# A minibinder on the strands of PolC

The binder covers a surface made largely of β-strands, flanked by loops and helices, on a polC-type DNA polymerase III from Sporosarcina. The target sequence may represent just one domain of that protein. All structures and outcomes here are computed predictions, and none comes from an experiment.

Target sequence: MKLGKLIIRLATKLGGAVMVFTAEQLLKENRRRTRSVRSTSMGIRKYKMARQIPEDYIVLDFETTGPRPGADRIIQIGAIKYINNEKTEVYYTLINPRRYIPHDVTKRTTITNYLVEDAPFIEDKINELIDFIEGLPIVTHNASLHMNFLYAIEHMEGVEIPAFKVIDTARLARKSLSGFTHQKLEQLTTYLQLEYEAQDTISNCEAIHNIYQLCTTK

Starting binder, 89 residues: MRRSLRRVLDEYPRYVRSSEYRRYLRGLRMRRTGDGWVLVVELSSGGETWIFVAEIDDDDDDEDSDEDVDRILNALDPLYEAFERRFRR

Folding the sequences together gives this model.
Amino acid sequence: MKLGKLIIRLATKLGGAVMVFTAEQLLKENRRRTRSVRSTSMGIRKYKMARQIPEDYIVLDFETTGPRPGADRIIQIGAIKYINNEKTEVYYTLINPRRYIPHDVTKRTTITNYLVEDAPFIEDKINELIDFIEGLPIVTHNASLHMNFLYAIEHMEGVEIPAFKVIDTARLARKSLSGFTHQKLEQLTTYLQLEYEAQDTISNCEAIHNIYQLCTTK
Amino acid sequence: MRRSLRRVLDEYPRYVRSSEYRRYLRGLRMRRTGDGWVLVVELSSGGETWIFVAEIDDDDDDEDSDEDVDRILNALDPLYEAFERRFRR
Repeated sequence: MKLGKLIIRLATKLGGAVMVFTAEQLLKENRRRTRSVRSTSMGIRKYKMARQIPEDYIVLDFETTGPRPGADRIIQIGAIKYINNEKTEVYYTLINPRRYIPHDVTKRTTITNYLVEDAPFIEDKINELIDFIEGLPIVTHNASLHMNFLYAIEHMEGVEIPAFKVIDTARLARKSLSGFTHQKLEQLTTYLQLEYEAQDTISNCEAIHNIYQLCTTK
Repeated sequence: MRRSLRRVLDEYPRYVRSSEYRRYLRGLRMRRTGDGWVLVVELSSGGETWIFVAEIDDDDDDEDSDEDVDRILNALDPLYEAFERRFRR
């Protein structure tokens, strides 16, 4: 398949050996070989709540056209990989949902129909996201919502999404913060006096990680 | 722990998403390496996509972590500007 894209290599003044890689080479070096998962029923077993508090994990967040997995579509994906509780990788993409983004969603997210018009489709990015996750546990806020959006993608041709262990920071916060009942990320960050800039899924991932650390360290 | 590597992983994604180039940003991947970081930036407009790929080694003079962010920006801003000139219409 021929690419209609221009690939640009960069050199930098930071010193030391300068290495220039194409996007393809860097993706291949960062990619683990993923075995094809034999198709099985993934109903209740598509994800399970983790029993242990991992130190290696992916914090994941989506923006969507609305609240209904299967009916609404993802428009922005943010993920951050933590190894030994330290940030090691960042993943971000816009997604063209192939449908109108309602005005109230644009008002909240600043994601316009114009902005996503040239964005990749979910089928162009989902295997890349799966490779990025590498089977690590997923930390997210309101896990059932986010995981249902993720597994709703499986109905697309050529997509198999692995089973994952999941940690829900909304649940962790309710257990760890006596008397706190709000589930919204921004209310929780305000209550905890955490730095939070509600700009996009990456800033949400950073807030989710801060909550995770507060709820899991002694 | 390398302070400059940590600051790059924290600051560059925020800069790109808040800068004048965010209207073209469609994807970003950033990975910490042992000696630096690897960046892949996807920009799109008018049905055309450019993928910028950079790998930058961190050196031992990382007490000036703000300068490391500036060096990354100075290397990448001309490419963003070239993309904008080509597709700003």

Each design makes replacements in the template, the best binder so far, and is compared with it.

## The binder's helices, strands and loops

What does p.Arg17Ile/p.Met30Val/p.Ser45Gly do to the starting binder? Predicted binding is weaker. In the template, binder Arg17 in helix 1 lies against target Tyr92, Asp200 and Ile202 and forms a salt bridge with Asp200, which isoleucine cannot do. Binder Met30 pairs its backbone with target Val90, and Ser45 grazes target Asp118. The new complex cannot be placed reliably, so the cause stays open.

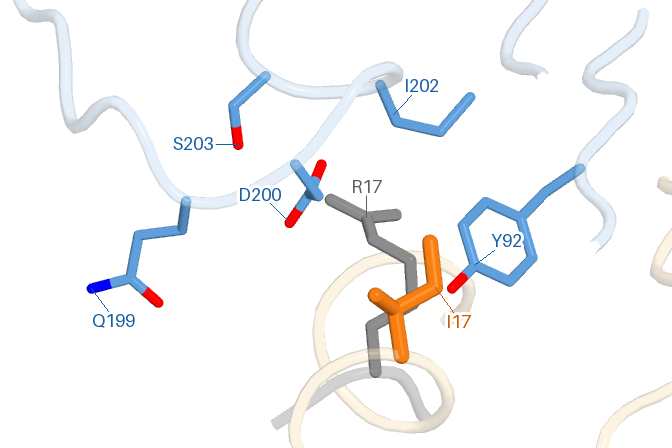
Replacement p.Arg17Ile near target Tyr92, Asp200 and Ile202, with the old side chain gray, the new one orange and target residues blue. The close-ups each come from a single predicted structure, whose polar contacts are dashed; the discussion ignores those that don't recur across predictions.

How does p.Leu25Tyr/p.Arg29His/p.Glu55Leu fare? It comes out far behind in the prediction. The template's loop residue Leu25 rests on target Tyr92, its Arg29 in strand 1 reaches target Glu89 and Phe132, and its Glu55 has no lasting partner. Histidine is shorter than arginine and mostly uncharged, but without a dependable model of the complex no single replacement can be blamed.

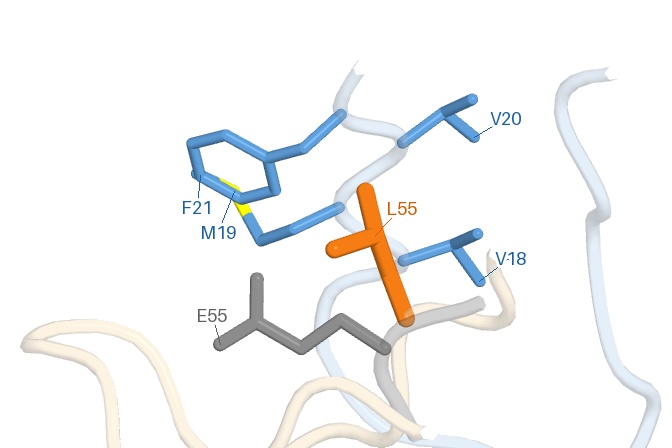
Replacement p.Glu55Leu, laid onto the template's pose, near target Val18 to Phe21.

What follows from p.Met1Arg/p.Ile56Thr? The binder is much less likely to bind, by the model, and its placement is uncertain. Binder Met1 only brushes target Glu86, and Ile56 in strand 3 makes no steady contact, so the contacts do not explain the loss.

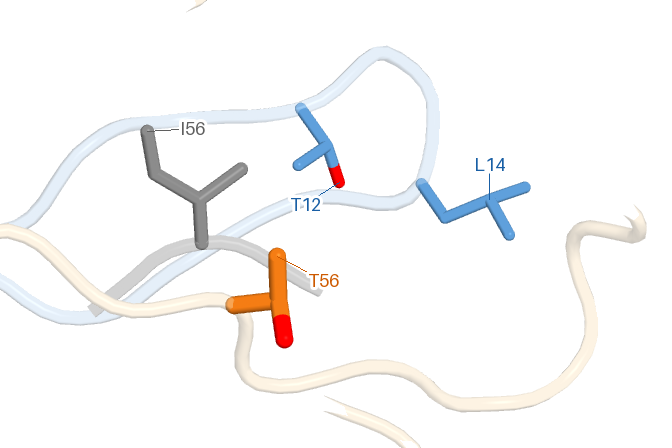
Replacement p.Ile56Thr near target Thr12 and Leu14.

Where does p.Leu25Asn/p.Val38Leu lead? Predicted binding is much weaker, with no trustworthy arrangement of the chains. Polar asparagine may be a poor substitute for binder Leu25 against target Tyr92. However, binder Val38 in strand 2, which has no regular target partner, changes too.

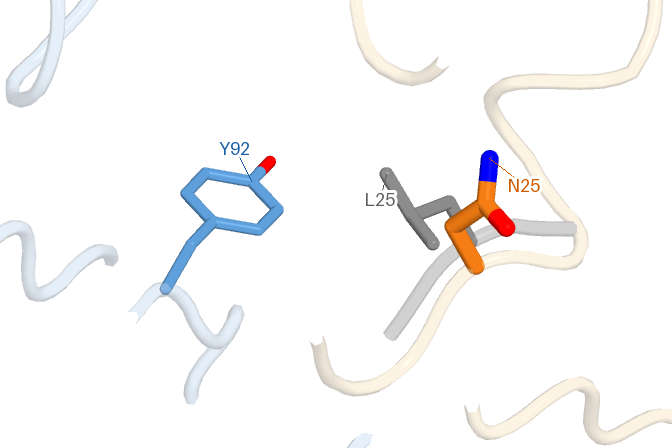
Replacement p.Leu25Asn beside target Tyr92.

What is the effect of p.Asp10Pro/p.Arg23Leu/p.Gly47Phe? The prediction puts it far behind and leaves its position unresolved. Proline removes the charge that binder Asp10 offers target Lys87 and could distort helix 1. Binder Arg23 and Gly47 only skim target Leu115 and Asp118, respectively, though a bulky ring might strain the glycine's loop.

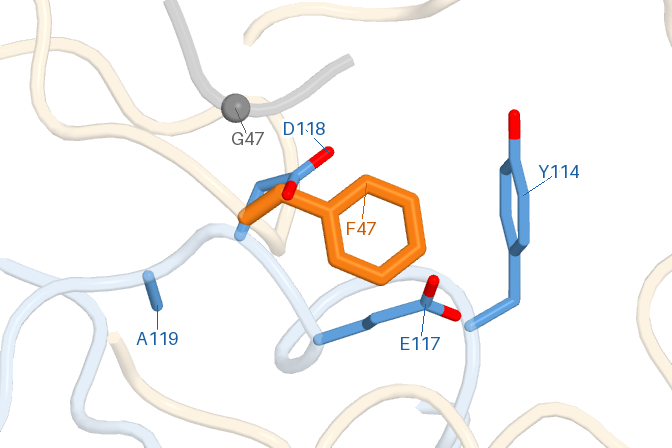
Replacement p.Gly47Phe, laid onto the template's pose, near target Tyr114, Asp118 and Ala119.

And p.Leu25Ala/p.Ile72Ala/p.Leu79Ile? By the model, binding is far less likely, and no clear docking emerges. Alanine shortens the binder side chain facing target Tyr92. In binder helix 3, Leu79 touches target Ile8, while Ile72 has no stable contact. Every design that replaces Leu25 loses, which suggests that leucine suits the spot, although it never changes alone. The starting binder remains the template.

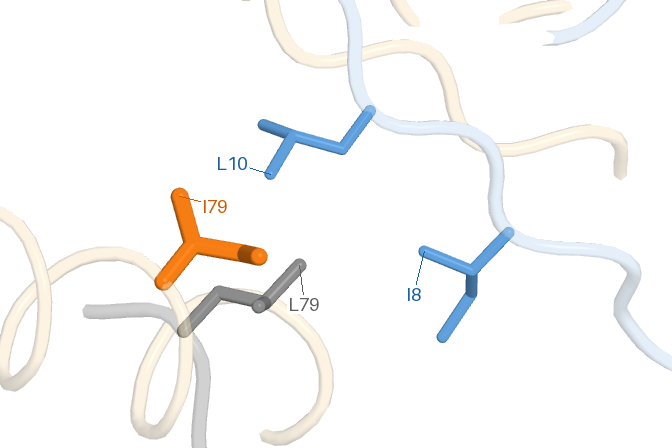
Replacement p.Leu79Ile beside target Ile8 and Leu10.

## Binder strand 1 and its neighbors

What happens with p.Arg29Leu? Predicted binding is stronger, and this design becomes the template. Binder Arg29 forms a salt bridge with target Glu89 and leans on Phe132; leucine gives up the bridge and keeps the ring contact. A compact nonpolar side chain plausibly suits that aromatic neighbor. Nearby, binder Arg31 gains a hydrogen bond to the backbone of target Asp131, while Arg32 loses its backbone pairing with target Thr88.

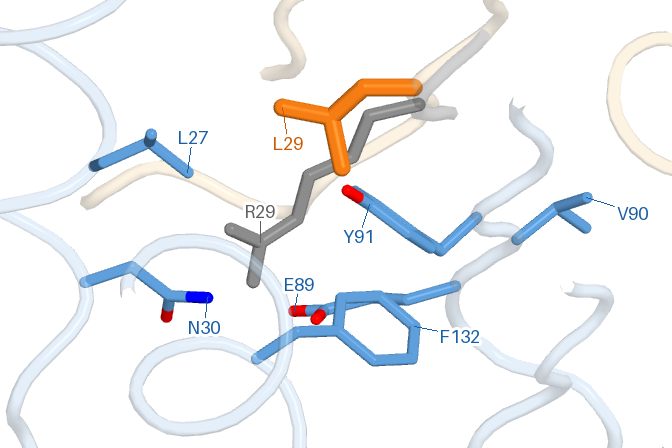
Replacement p.Arg29Leu among target Glu89, Tyr91 and Phe132.

How does p.Leu9Val/p.Arg71Tyr compare? It falls far behind in the prediction. Binder Val9 still meets target Lys87 and Thr88, and Tyr71 still meets target Leu6, as the old residues do. Elsewhere, binder Asp57 loses its backbone bond to target Lys5, and Val53 leaves target Thr22. The harm may be indirect, since the replaced positions keep their partners.

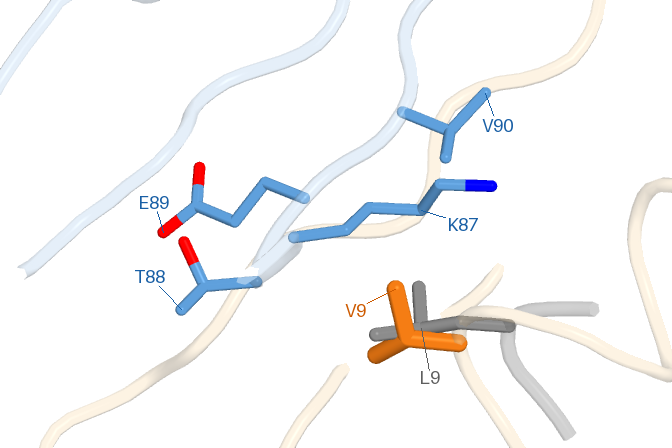
Replacement p.Leu9Val beside target Lys87 to Val90.

What about p.Pro13Ile, in helix 1? Predicted binding is essentially unchanged, so the template stays. Isoleucine reaches target Val90, where proline has no steady contact, but binder Leu9 slips off target Lys87 and Thr88. The gains and losses may cancel.

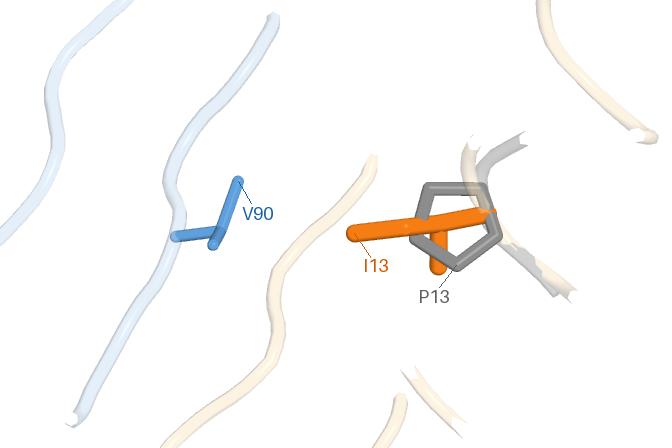
Replacement p.Pro13Ile beside target Val90.

What does p.Leu28Phe bring? It comes out level in the prediction and is not kept. Like leucine, binder Phe28 lies against target Tyr92 and pairs with its backbone, and the larger ring also reaches Val90. Meanwhile, binder Arg31 and Ser44 lose touch with target Phe132 and Asp118, respectively.

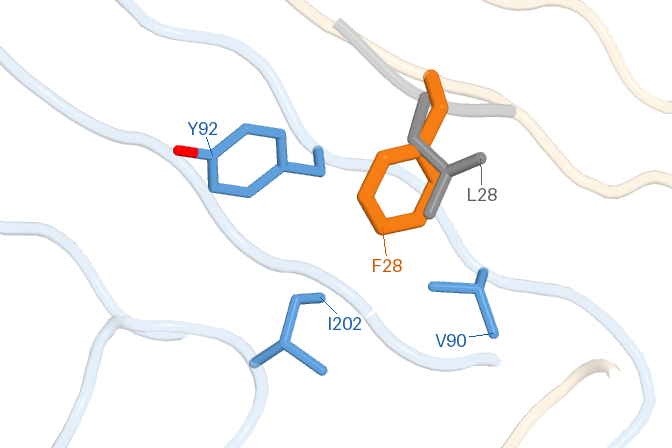
Replacement p.Leu28Phe near target Val90, Tyr92 and Ile202.

What comes of p.Leu28Phe/p.Met30Ile? This design is far more likely to bind, by the model, and is the new template. Binder Phe28 again spans target Val90 and Tyr92, and Ile30 keeps methionine's backbone bond to Val90. The binder shifts: its Arg32 gains contact with target Thr88 and a salt bridge to Glu89, while its Asp10 parts from target Lys87.

Since Phe28 alone makes no difference, the gain appears to need Ile30, perhaps in partnership with the ring. Isoleucine's β-branched shape may steady the strand. Valine is also β-branched, though, and appears here in an earlier losing design with other replacements, so branching is no guarantee.

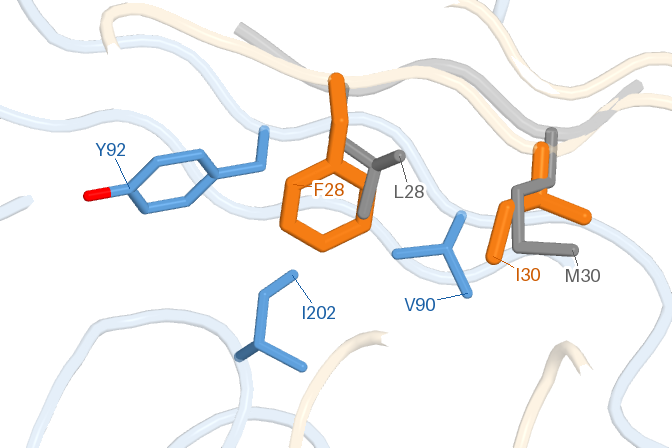
Replacements p.Leu28Phe/p.Met30Ile near target Val90, Tyr92 and Ile202.

How does the model judge p.Met1Phe/p.Arg6Gln/p.Leu29Ile? Predicted binding is weaker, and the binder sits differently. Binder Met1 rests on target Glu86 and Thr88, whereas phenylalanine only grazes Glu86. Neutral Gln6 loses arginine's salt bridge to that same glutamate. Binder Ile29 keeps leucine's contact with target Tyr91 but trades Phe132 for Glu128, probably a poorer match for a nonpolar side chain. These effects cannot be separated.

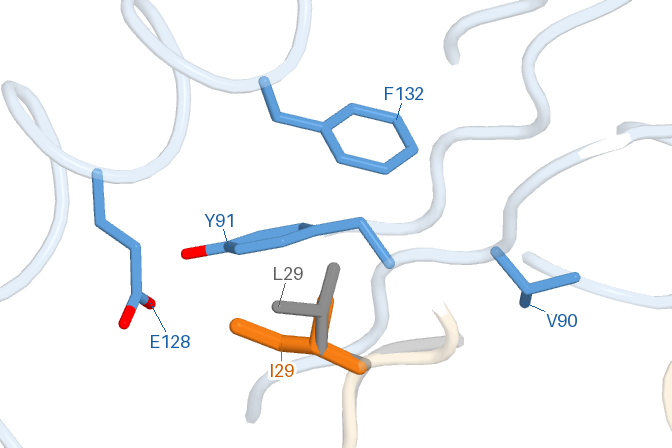
Replacement p.Leu29Ile near target Tyr91, Glu128 and Phe132, with the old binder laid onto the new pose.

What results from p.Leu9Trp/p.Arg89Lys? The design lands far behind in the prediction. Binder Trp9 adds target Val90 to leucine's contacts with Lys87, Thr88 and Glu89, while binder position 89 has no steady partner before or after. The binder moves, and its Arg6 loses the bridge to target Glu86. As both valine and tryptophan appear in losing designs, leucine may be the best-fitting size at position 9, though neither is tested alone.

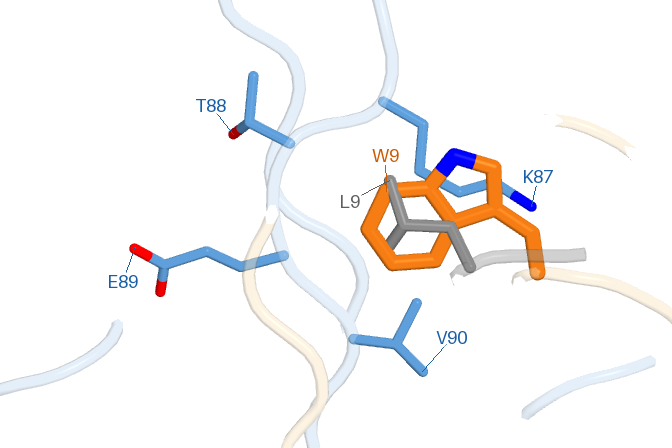
Replacement p.Leu9Trp beside target Lys87 to Val90.

## Around target Tyr92 and the interface rim

Where does p.Arg17Phe/p.Arg26Lys/p.Gly27Ser stand? It comes out ahead in the prediction and takes over as template. Binder Phe17 gives up arginine's hydrogen bond to target Gln199 and salt bridge to Asp200, settling against Tyr92, Asp200 and Ile202. In strand 1, binder Lys26 preserves arginine's hydrogen bonds with target Thr93, Leu94 and Leu115. Binder Ser27 rests on target Thr93 and hydrogen-bonds to Lys125, where glycine makes only glancing contact with the strand. Both the ring and the new hydroxyl could help, but neither is isolated.

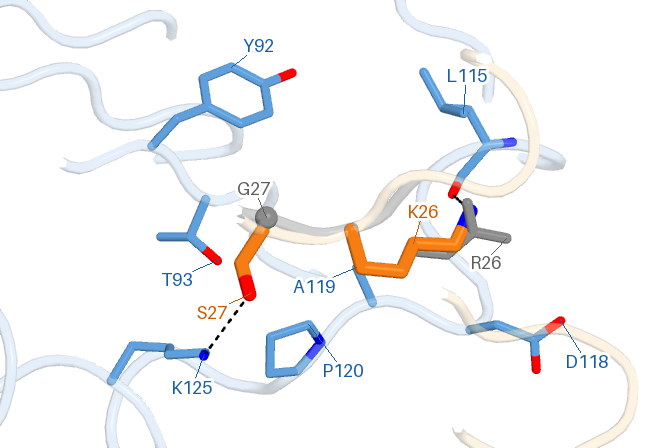
Replacements p.Arg26Lys/p.Gly27Ser near target Thr93, Leu115, Asp118 and Lys125.

What does p.Glu48Ala do in strand 3? Predicted binding stays about the same, and the template is retained. Binder Glu48 only brushes target Thr12, Lys13 and Leu14, so alanine probably has little to lose. A salt bridge between binder Asp59 and target Lys5 also disappears, at no evident cost.

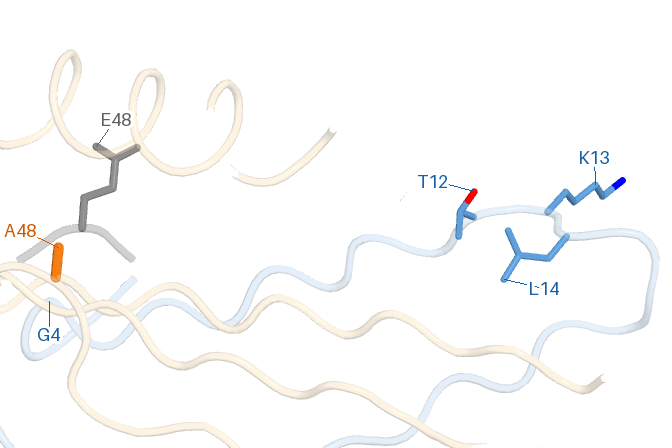
Replacement p.Glu48Ala near target Thr12, Lys13 and Leu14.

What is the outcome of p.Arg6Glu? The binder is about as likely to bind, by the model, and the replacement is not adopted. Reversing the charge removes binder Arg6's salt bridge to target Glu86 and leaves no steady contact, suggesting that this bridge contributes little.

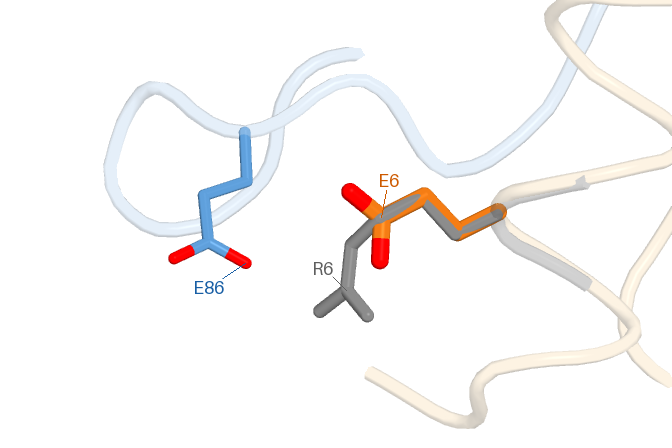
Replacement p.Arg6Glu beside target Glu86.

## The complete interface

The best design carries p.Arg17Phe/p.Arg26Lys/p.Gly27Ser/p.Leu28Phe/p.Arg29Leu/p.Met30Ile. Its predicted binding is far stronger than the starting binder's, and its interface is modelled with confidence.

Final binder: MRRSLRRVLDEYPRYVFSSEYRRYLKSFLIRRTGDGWVLVVELSSGGETWIFVAEIDDDDDDEDSDEDVDRILNALDPLYEAFERRFRR

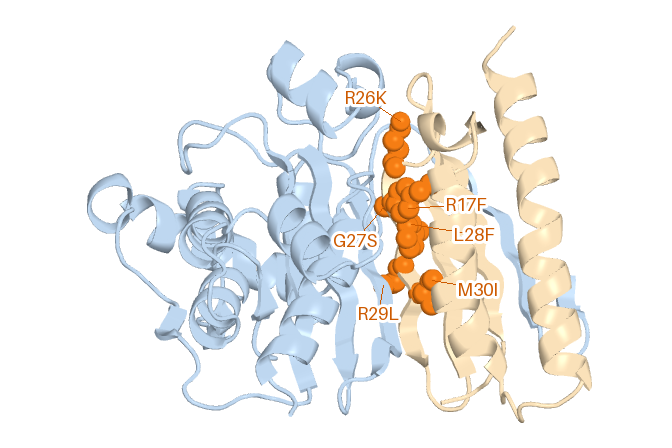
The final complex, with the target pale blue, the binder pale orange and side chains that differ from the start as orange spheres.

The predictions favor a binder that pairs backbones with two target strands. Binder positions 26, 28 and 30 bond to target Leu94, Tyr92 and Val90, while binder residues 49 to 57 run along target Lys13 to Lys5.

Around that framework, the model prefers nonpolar side chains: binder Leu29 against target Tyr91 and Phe132, and Ile30 together with Phe28, whose ring covers target Val90 and Tyr92. With less certainty, it favors binder Phe17 near target Tyr92 and Ile202, and a small hydrogen-bonding residue at position 27 facing target Lys125. Binder Arg31 meets target Glu89, Asp131 and Glu134, although its role is untested.

The predictions argue for caution in replacing binder Leu9 or Leu25, putting proline at position 10, or adding bulk at Gly47, though each warning comes from combined replacements. They also discourage chasing contacts for their own sake: reaching target Val90 from binder position 13 or 28 alone brings no predicted gain, and the salt bridges from positions 6 and 29 appear dispensable.